Client: Which surface of the target does this antibody Fv cover? The target is a flavoprotein domain-containing protein from Bilateria.

Target sequence: MATRKKVLLGCTGSVATIKLPLLCEKLWEQNVDVRVVVTERAKHFLKEAELPPGTQILSDTVEWAAWQDRGDPVLHIDLVKWADVFLIAPLDANTLGKLASGICDNILTCVARAWDPMKPLLFCPAMNTKMWEHPITATQVNSSIL

Starting Fv: VH: QVQLQESGPGLVAPSQSLSITCTVSGFPLKDSTVNWVRQPPGKGLEWLGMIMARGRTAYNSALKSRLSISKDNSKSQVFLKMNSLHTDDTARYYCARSKNNYFAYWGQGTTLTVSS VL: DIVLTQSPASLSASVGETVTITCRASGNIFGSLAWYQQKQGKSPQLLVYYASVKADGVPSRFSGSGSGTQYSLKINSLQPEDFGSYYCQHTAYTAWTFGGGTKLEIK

Predicted structure:
């Protein structure tokens, strides 16, 4: 067995986030370990009961809890070290603007800011609501971050 | 009000099969994840497995070959089946509803004794 | 699979004391840790989830903390009704596990 691929998913506040559980299920079927970081707005669209077992939803609330103990690892740094690939799907315009300007004011943008440039960072703009029916178009968009 | 109640045979002989039913009320089973947890006498808690809203299942890897979880949404029932029972399977069996992967609602549990 | 090691296995303390129970994970669980209280003869009850968020109705004297592999539950000003067993649990991966438990006895 090859080592399990570790995918970090970032989800922003878009109706396309409703389809995240289907993506997670397809990744789970392919023996991919998945963790999800969400913006506060993305929480509104996420159907957690449909997620595969062990799929963690990580938010700013969890980041705050991690920072209360001295000497404990910083959550977004641990996520960067853990993940092989970071995929932001969907990426809304607000978060795109934050990434372009270097703002890191939530767990998702802090992960993106700390992301290892030697590892893939992919994203699907929220304007493409049919991304689940097509191959990921991340190659067309990834240059806007790098 | 959310409720879960387990019912089972109480006493079963070794090598036979167990079937325990969790009857739920106060929430739609079709939209929920339900877990099974057991506790041997005087010992700690052991997660057995779950069934998700859409019917997908996941199991404790050590017990996977002997476990089966299913449900009937129309009856608001979840079923645990365990084959090839050993005396080590003597425990109190709970069903629990998870939300965000944590068990906020538990049944009272039902005791299974595996003995000759 | 992640192994959770709780300590101590048992603890005696007086009413009014502050106690701390620890849970160590064999690998990073990213704050996906819960604490349960189980009184004798009763079902477990959720105290804390996401390492530090108190469940509804849990007294303010309970607090959870930790990240990475190290987690703790603190009970300030121990009360007689706090007697029982305490379990940590992670849900970070597909094989969910509980710690071995801590039995808290009131002197």
């Amino acid at each position: 067995m090859a080592t399990r691929k570790k995918v970090l998913l970032g989800c922003t506040g878009s109706v396309a986030t409703i389809k995240l559980p289907l993506l997670c299920e397809k990744l789970w079927e392919q023996n991919v370990d998945v963790r999800v970081v969400v913006t506060e707005r993305a929480k509104h669209f996420l159907k957690e009961a449909e997620l595969p077992p062990g799929t963690q939803i990580l938010s700013d609330t969890v980041e705050w809890a991690a920072w209360q103990d001295r000497g404990d690892p910083v959550l977004h740094i641990d996520l960067v070290k853990w993940a092989d690939v970071f995929l932001i799907a969907p990426l809304d315009a607000n978060t795109l603007g934050k990434l372009a300007s270097g703002i890191c004011d939530n767990i998702l943008t802090c992960v993106a800011r700390a992301w290892d440039p030697m590892k893939p960072l992919l994203f699907c703009p929220a304007m493409n609501t049919k991304m689940w029916e097509h191959p990921i178009t991340a190659t067309q968009v990834n240059s806007s971050i790098l | 009000q959310v409720q879960l109640q387990e019912s089972g045979p109480g006493l079963v002989a070794p090598s036979q099969s167990l079937s325990i039913t969790c009857t739920v009320s106060g929430f739609p089973l079709k939209d929920s994840t339900v877990n099974w947890v057991r506790q041997p006498p005087g010992k700690g808690l052991e997660w057995l497995g779950m069934i998700m809203a859409r019917g997908r299942t996941a199991y404790n890897s050590a017990l996977k070959s002997r476990l089966s979880i299913s449900k009937d949404n129309s009856k608001s029932q979840v079923f645990l089946k365990m084959n090839s029972l050993h005396t080590d399977d003597t425990a109190r069996y709970y069903c629990a509803r998870s939300k965000n992967n944590y068990f906020a609602y538990w049944g009272q549990g039902t005791t299974l004794t595996v003995s000759s | 699979d992640i192994v959770l090691t709780q300590s101590p296995a048992s603890l005696s303390a007086s009413v009014g004391e502050t106690v701390t129970i620890t849970c160590r994970a064999s690998g990073n669980i990213f704050g996906s840790l819960a604490w349960y209280q189980q009184k004798q003869g009763k079902s477990p009850q959720l105290l804390v989830y996401y390492a530090s968020v108190k469940a509804d109705g849990v007294p303010s004297r309970f607090s959870g903390s930790g990240s990475g592999t190290q987690y703790s539950l603190k009970i300030n000003s121990l009360q007689p009704e706090d007697f029982g067993s305490y379990y940590c649990q992670h849900t970070a991966y597909t094989a969910w596990t509980f710690g071995g438990g801590t039995k808290l006895e009131i002197k």

Consultant: It covers acidic helical patches around E25 and E50, a loop running through P53 and Q56, and a neighbouring patch formed by R35, D78 and W82. Target residues have no prefix, while H: and L: mark the binder's heavy and light chains, each numbered sequentially rather than by an antibody scheme. The structures and binding effects, however believable, are all computed rather than measured.

Client: What does H:T33->N do?

Consultant: In CDR-H1, H:T33 only grazes A49. The design ranks better and becomes the current lead. Asparagine rests against E50 and hydrogen-bonds to the backbone of L51. The pose shifts, bringing H:R97 into a salt bridge with E50 and H:K99 into one with E48, while H:R56 leaves E25. The amide's longer reach probably helps seat the heavy chain on this acidic patch.

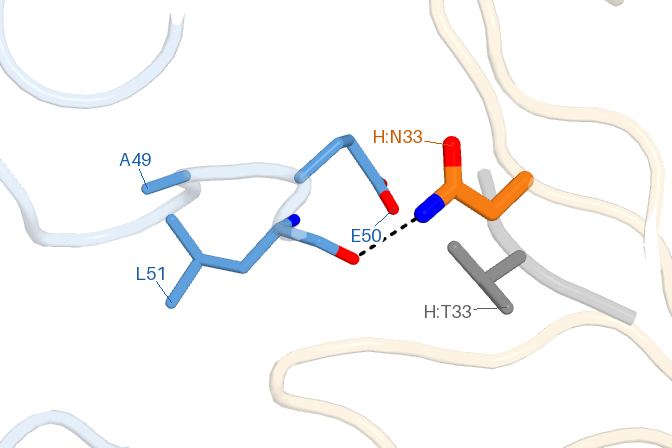
H:T33->N, with the old side chain in gray, the new one in orange, and target residues A49, E50 and L51 in blue. Dashes in these pictures mark polar contacts in a single prediction; the discussion ignores those that don't recur across predictions.

Client: And L:Y93->R?

Consultant: This CDR-L3 tyrosine meets G54 through a hydrogen bond between backbones. The mutant is predicted to bind better and takes over as the current lead. Arginine lies against R4, W28 and N31, hydrogen-bonding to N31 and the W28 backbone. The pose moves again, with L:T94 reaching W28 and H:N33 losing its bond to L51. The likely gain is that the loop now engages the surface around W28.

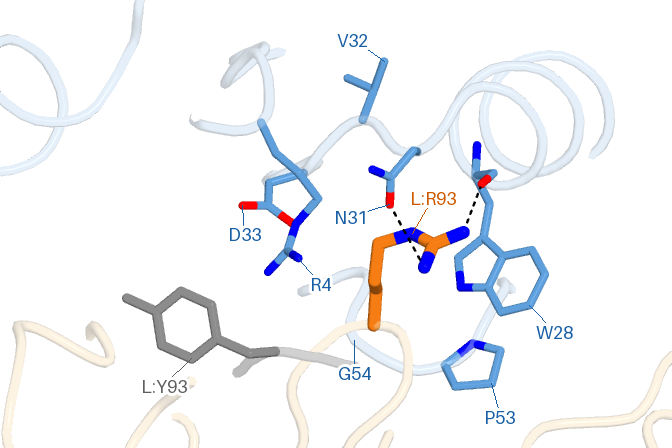
L:Y93->R near target R4, W28, N31 and G54, with the old binder laid onto the new pose.

Client: What about L:R93->P at the same position?

Consultant: That removes the side chain touching R4, W28 and N31. The design ranks about the same, so arginine stays. Proline sits against D33 and G54, and its backbone hydrogen-bonds to W28. This suggests that engaging the patch matters more than carrying a positive charge.

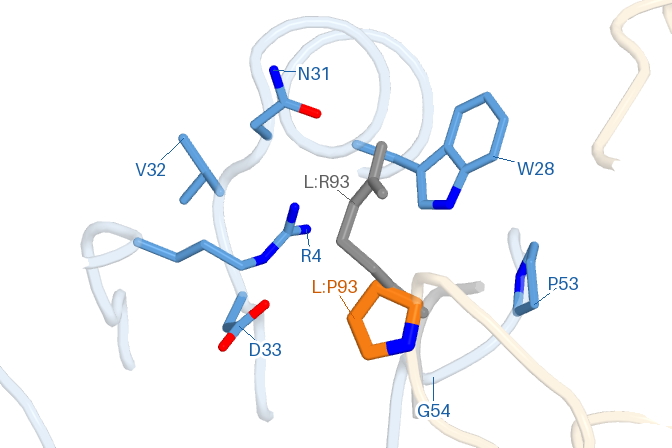
L:R93->P among target R4, W28, N31, D33 and G54.

Client: How does L:S52->G fare?

Consultant: The serine, in CDR-L2, brushes A65 and A66. Predicted binding is essentially unchanged, and the current lead stands. Glycine keeps a faint contact with A65, so the hydroxyl seems to contribute little in this pose.

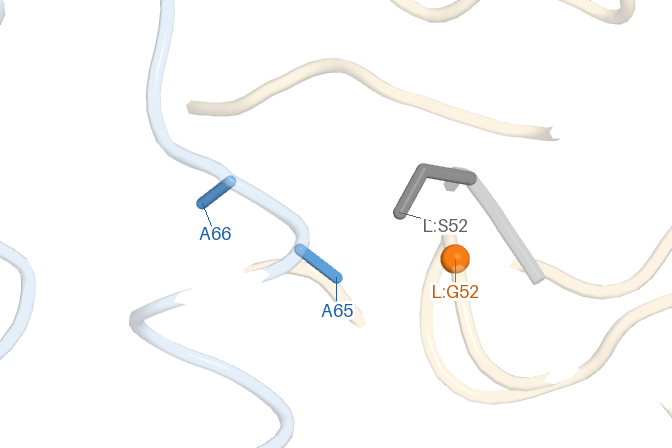
L:S52->G beside target A65 and A66.

Client: What happens with L:S52->N/L:R93->D?

Consultant: These replace the serine near A65 and A66 and the arginine against R4, W28 and N31. The modelled interface deteriorates, and neither is kept. In a shifted pose, asparagine skims T61 and A65, while aspartate makes only the backbone bond to G54 that tyrosine makes. Losing the W28 patch is a plausible cause, though the mutations are not separated.

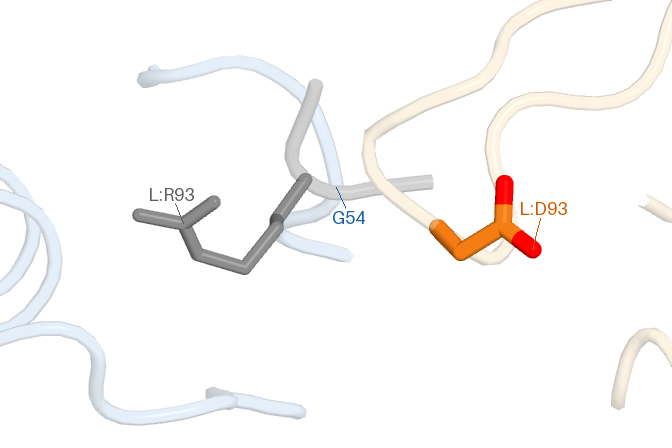
L:R93->D near target G54, with the old binder laid onto the new pose.

Client: And H:R54->K/L:G31->Y?

Consultant: H:R54, in CDR-H2, forms a salt bridge with E25, and L:G31, in CDR-L1, hardly reaches Q56. This design ranks better, so both mutations enter the current lead. Lysine lies against E50 and pairs with its charge, while H:R56 takes over E25 as the pose adjusts. Tyrosine covers P73, L75 and D78 and hydrogen-bonds to D78. A ring with a polar tip should suit that mixed surface, but either mutation could be responsible.

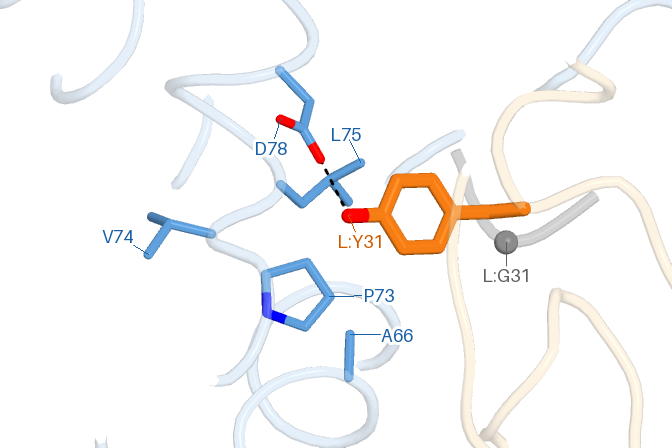
L:G31->Y with target A66, P73, V74, L75 and D78.

Client: Does H:A58->P change anything?

Consultant: By now this CDR-H2 alanine has no lasting contact with the target. The design ranks level with the current lead, which keeps alanine. Proline only brushes P53, probably too lightly to matter.

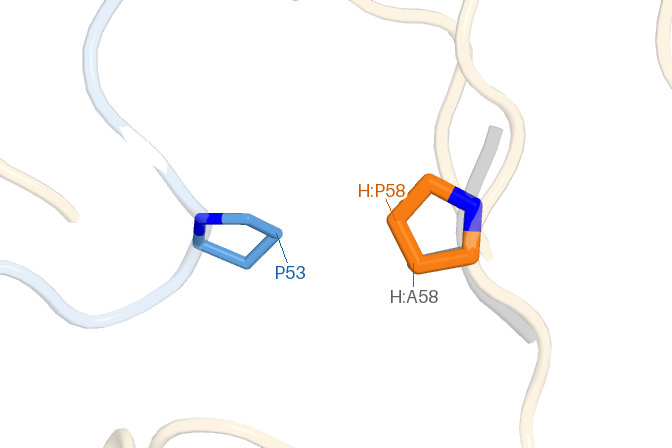
H:A58->P next to target P53.

Client: What about H:K54->R/H:N100->D?

Consultant: The lysine holds its salt bridge with E50, and H:N100, in CDR-H3, lightly touches E48 and I57. The pair is predicted to bind worse and is dropped. Arginine still contacts E50, but without the salt bridge. Aspartate gains a backbone hydrogen bond to E48 yet puts its negative charge close to that glutamate, and L:Y31 loses P73 and D78. Repulsion and the lost contacts may each contribute.

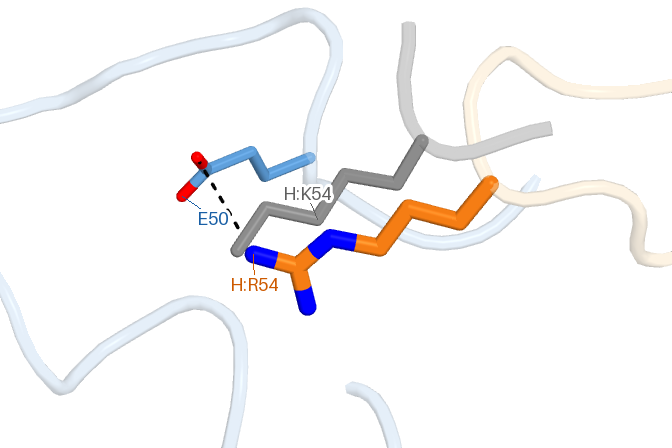
H:K54->R beside target E50.

Client: How about H:R56->V/H:N100->W?

Consultant: H:R56 supplies the CDR-H2 salt bridge to E25, while H:N100 has just its faint contacts with E48 and I57. The design ranks worse, leaving the current lead in place. Valine makes no steady contact, although H:K54 picks up E25. Tryptophan settles against E48, L51 and I57, but packing is lost elsewhere, at A49, E50 and P73. Removing the arginine may be costly, or the bulky ring may unseat its neighbours.

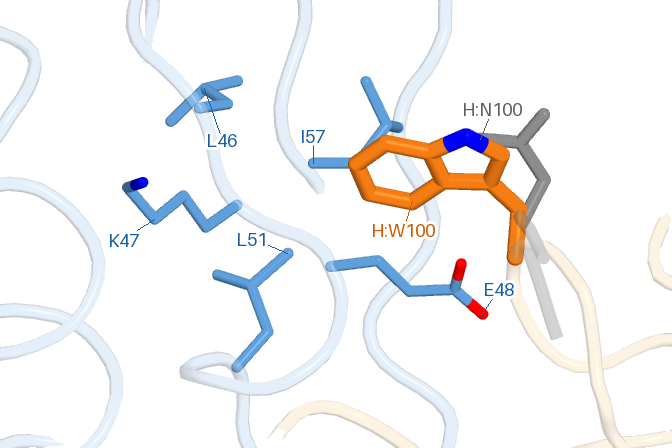
H:N100->W among target L46, K47, E48, L51 and I57.

Client: What comes of L:F30->Y/L:S32->Y?

Consultant: Both lie in CDR-L1. L:F30 nestles among R35, L75, D78, L79 and W82, with a backbone hydrogen bond to Q56, which L:S32 only grazes. The modelled interface deteriorates sharply, and both are discarded. L:Y30 loses the leucines and the Q56 bond. L:Y32 contacts Q56 and L58 and bonds to the I57 backbone, while L:Y50 loses its packing against Q56 and L58. A hydroxyl may be unwelcome by the leucines, and the ring at L:32 may displace L:Y50, but their shares of the damage are unknown.

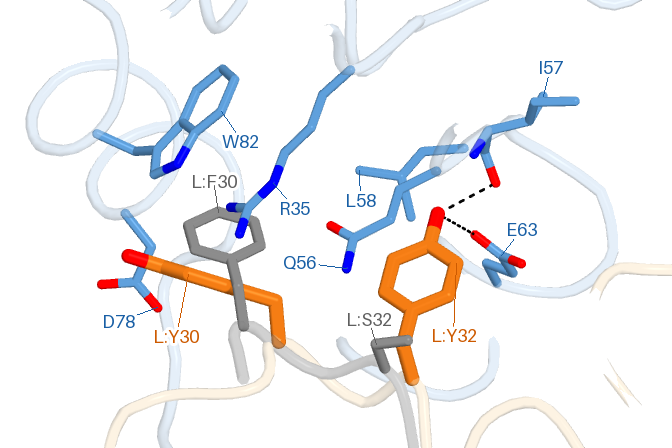
L:F30->Y/L:S32->Y with target R35, Q56, I57, L58, D78 and W82.

Client: And H:N100->T by itself?

Consultant: The asparagine sits at the fringe of E48 and I57. Predicted binding holds about steady, and the mutation is not kept. Threonine just skims E48, so a small neutral residue appears adequate here.

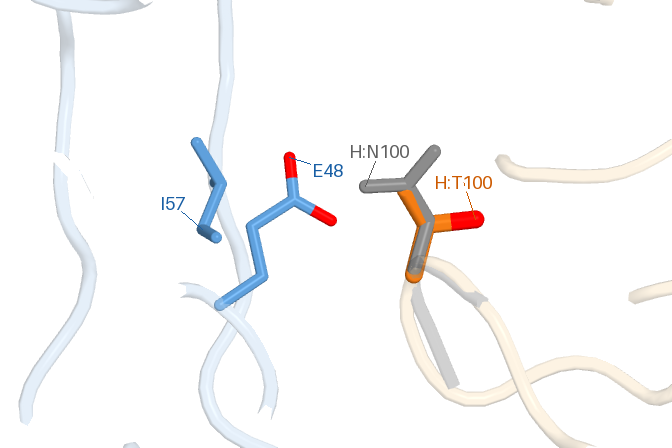
H:N100->T near target E48 and I57.

Client: What does L:S32->G/L:S52->A do?

Consultant: L:S32 brushes Q56. In the current lead, L:S52 rests on A65 and hydrogen-bonds to the backbones of A65 and A66. The modelled interface improves, and both mutations are carried forward. Glycine still grazes Q56, alanine keeps the A65 contact without the hydrogen bonds, and L:Y31 gains A66. Smaller side chains may let the light chain settle, but the contacts do not clearly explain the gain.

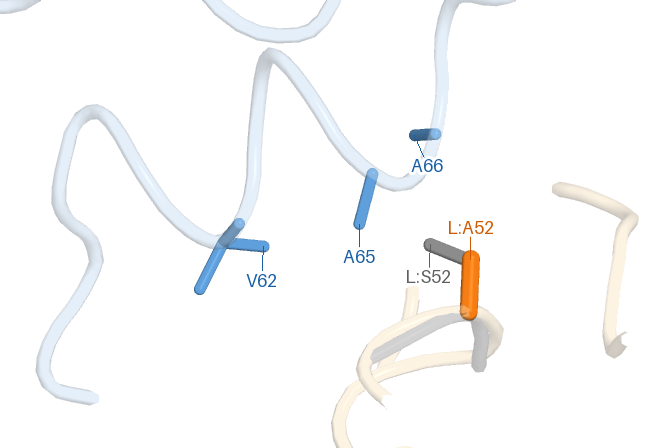
L:S52->A beside target V62, A65 and A66.

Client: How does H:N101->R do?

Consultant: This CDR-H3 asparagine lies against G54 and hydrogen-bonds to the backbones of G54 and T55. With arginine the design ranks worse, so asparagine remains. Arginine keeps G54 and reaches Q56 but gives up the T55 bond, which passes to H:N100. The compact amide probably matches this stretch of backbone more closely.

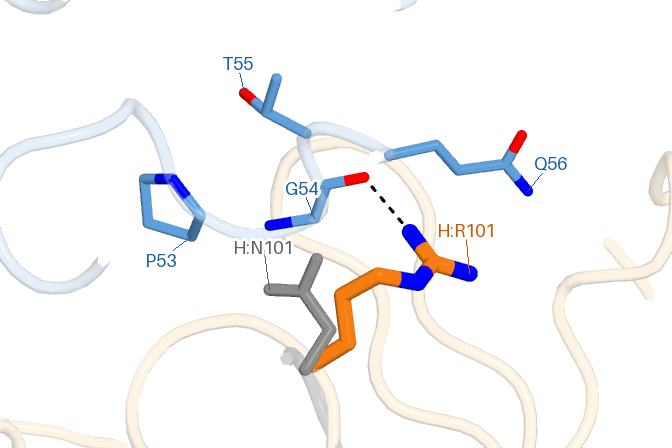
H:N101->R along target P53, G54, T55 and Q56.

Client: And H:M52->R?

Consultant: The methionine, in CDR-H2, leans on P53. The mutant is predicted to bind about as well, and the current lead is unchanged. Arginine retains P53 and adds a salt bridge to E25 and hydrogen bonds to the E50 and L51 backbones. The cost of stripping water from its charge may cancel those gains.

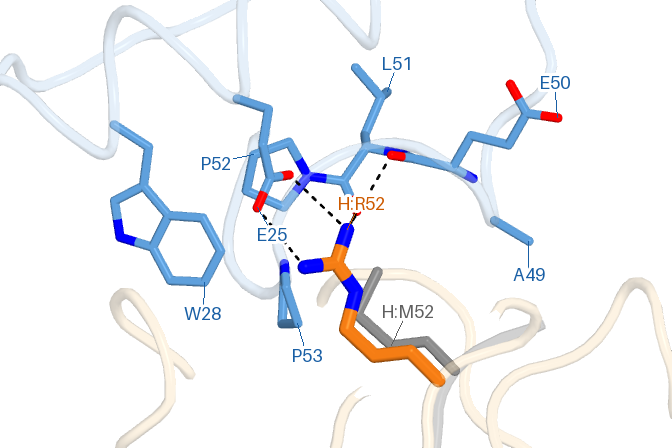
H:M52->R with target E25, E50, L51 and P53.

Client: Which design comes out best overall?

Consultant: The one carrying H:T33->N/H:R54->K/L:G31->Y/L:S32->G/L:S52->A/L:Y93->R. It ranks far better than the start, and its interface is predicted with confidence.

Its sequence: VH: QVQLQESGPGLVAPSQSLSITCTVSGFPLKDSNVNWVRQPPGKGLEWLGMIMAKGRTAYNSALKSRLSISKDNSKSQVFLKMNSLHTDDTARYYCARSKNNYFAYWGQGTTLTVSS VL: DIVLTQSPASLSASVGETVTITCRASGNIFYGLAWYQQKQGKSPQLLVYYAAVKADGVPSRFSGSGSGTQYSLKINSLQPEDFGSYYCQHTARTAWTFGGGTKLEIK

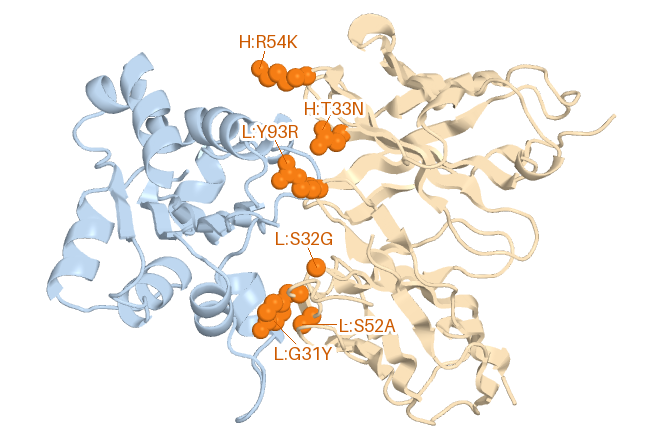
The whole final complex, with the target in pale blue, the binder in pale orange, and side chains that differ from the start as orange spheres.

Client: So what does this target want from a binder?

Consultant: The predictions favor a light chain that brings aromatic rings: phenylalanine at L:30 against L75, L79 and W82, tyrosine at L:31 by P73 and D78, and tyrosine at L:50 along Q56 to L58. Small residues at L:32 and L:52 accompany them, and L:93 should engage the W28 patch, as arginine and proline both do.

On the heavy chain, they favor asparagine at H:33 near A49 and at H:101 on the G54 and T55 backbone. Lysine at H:54 and arginine at H:56 meet E50 and E25, while H:M50 and H:M52 cover P53.

They argue against arginine at H:101. Less certainly, because these mutations come in pairs, they disfavor tyrosines at L:30 and L:32, aspartate at L:93, an acidic or bulky H:100, and a short, uncharged H:56. Extra contacts alone do not ensure better predicted binding, especially where they displace existing ones.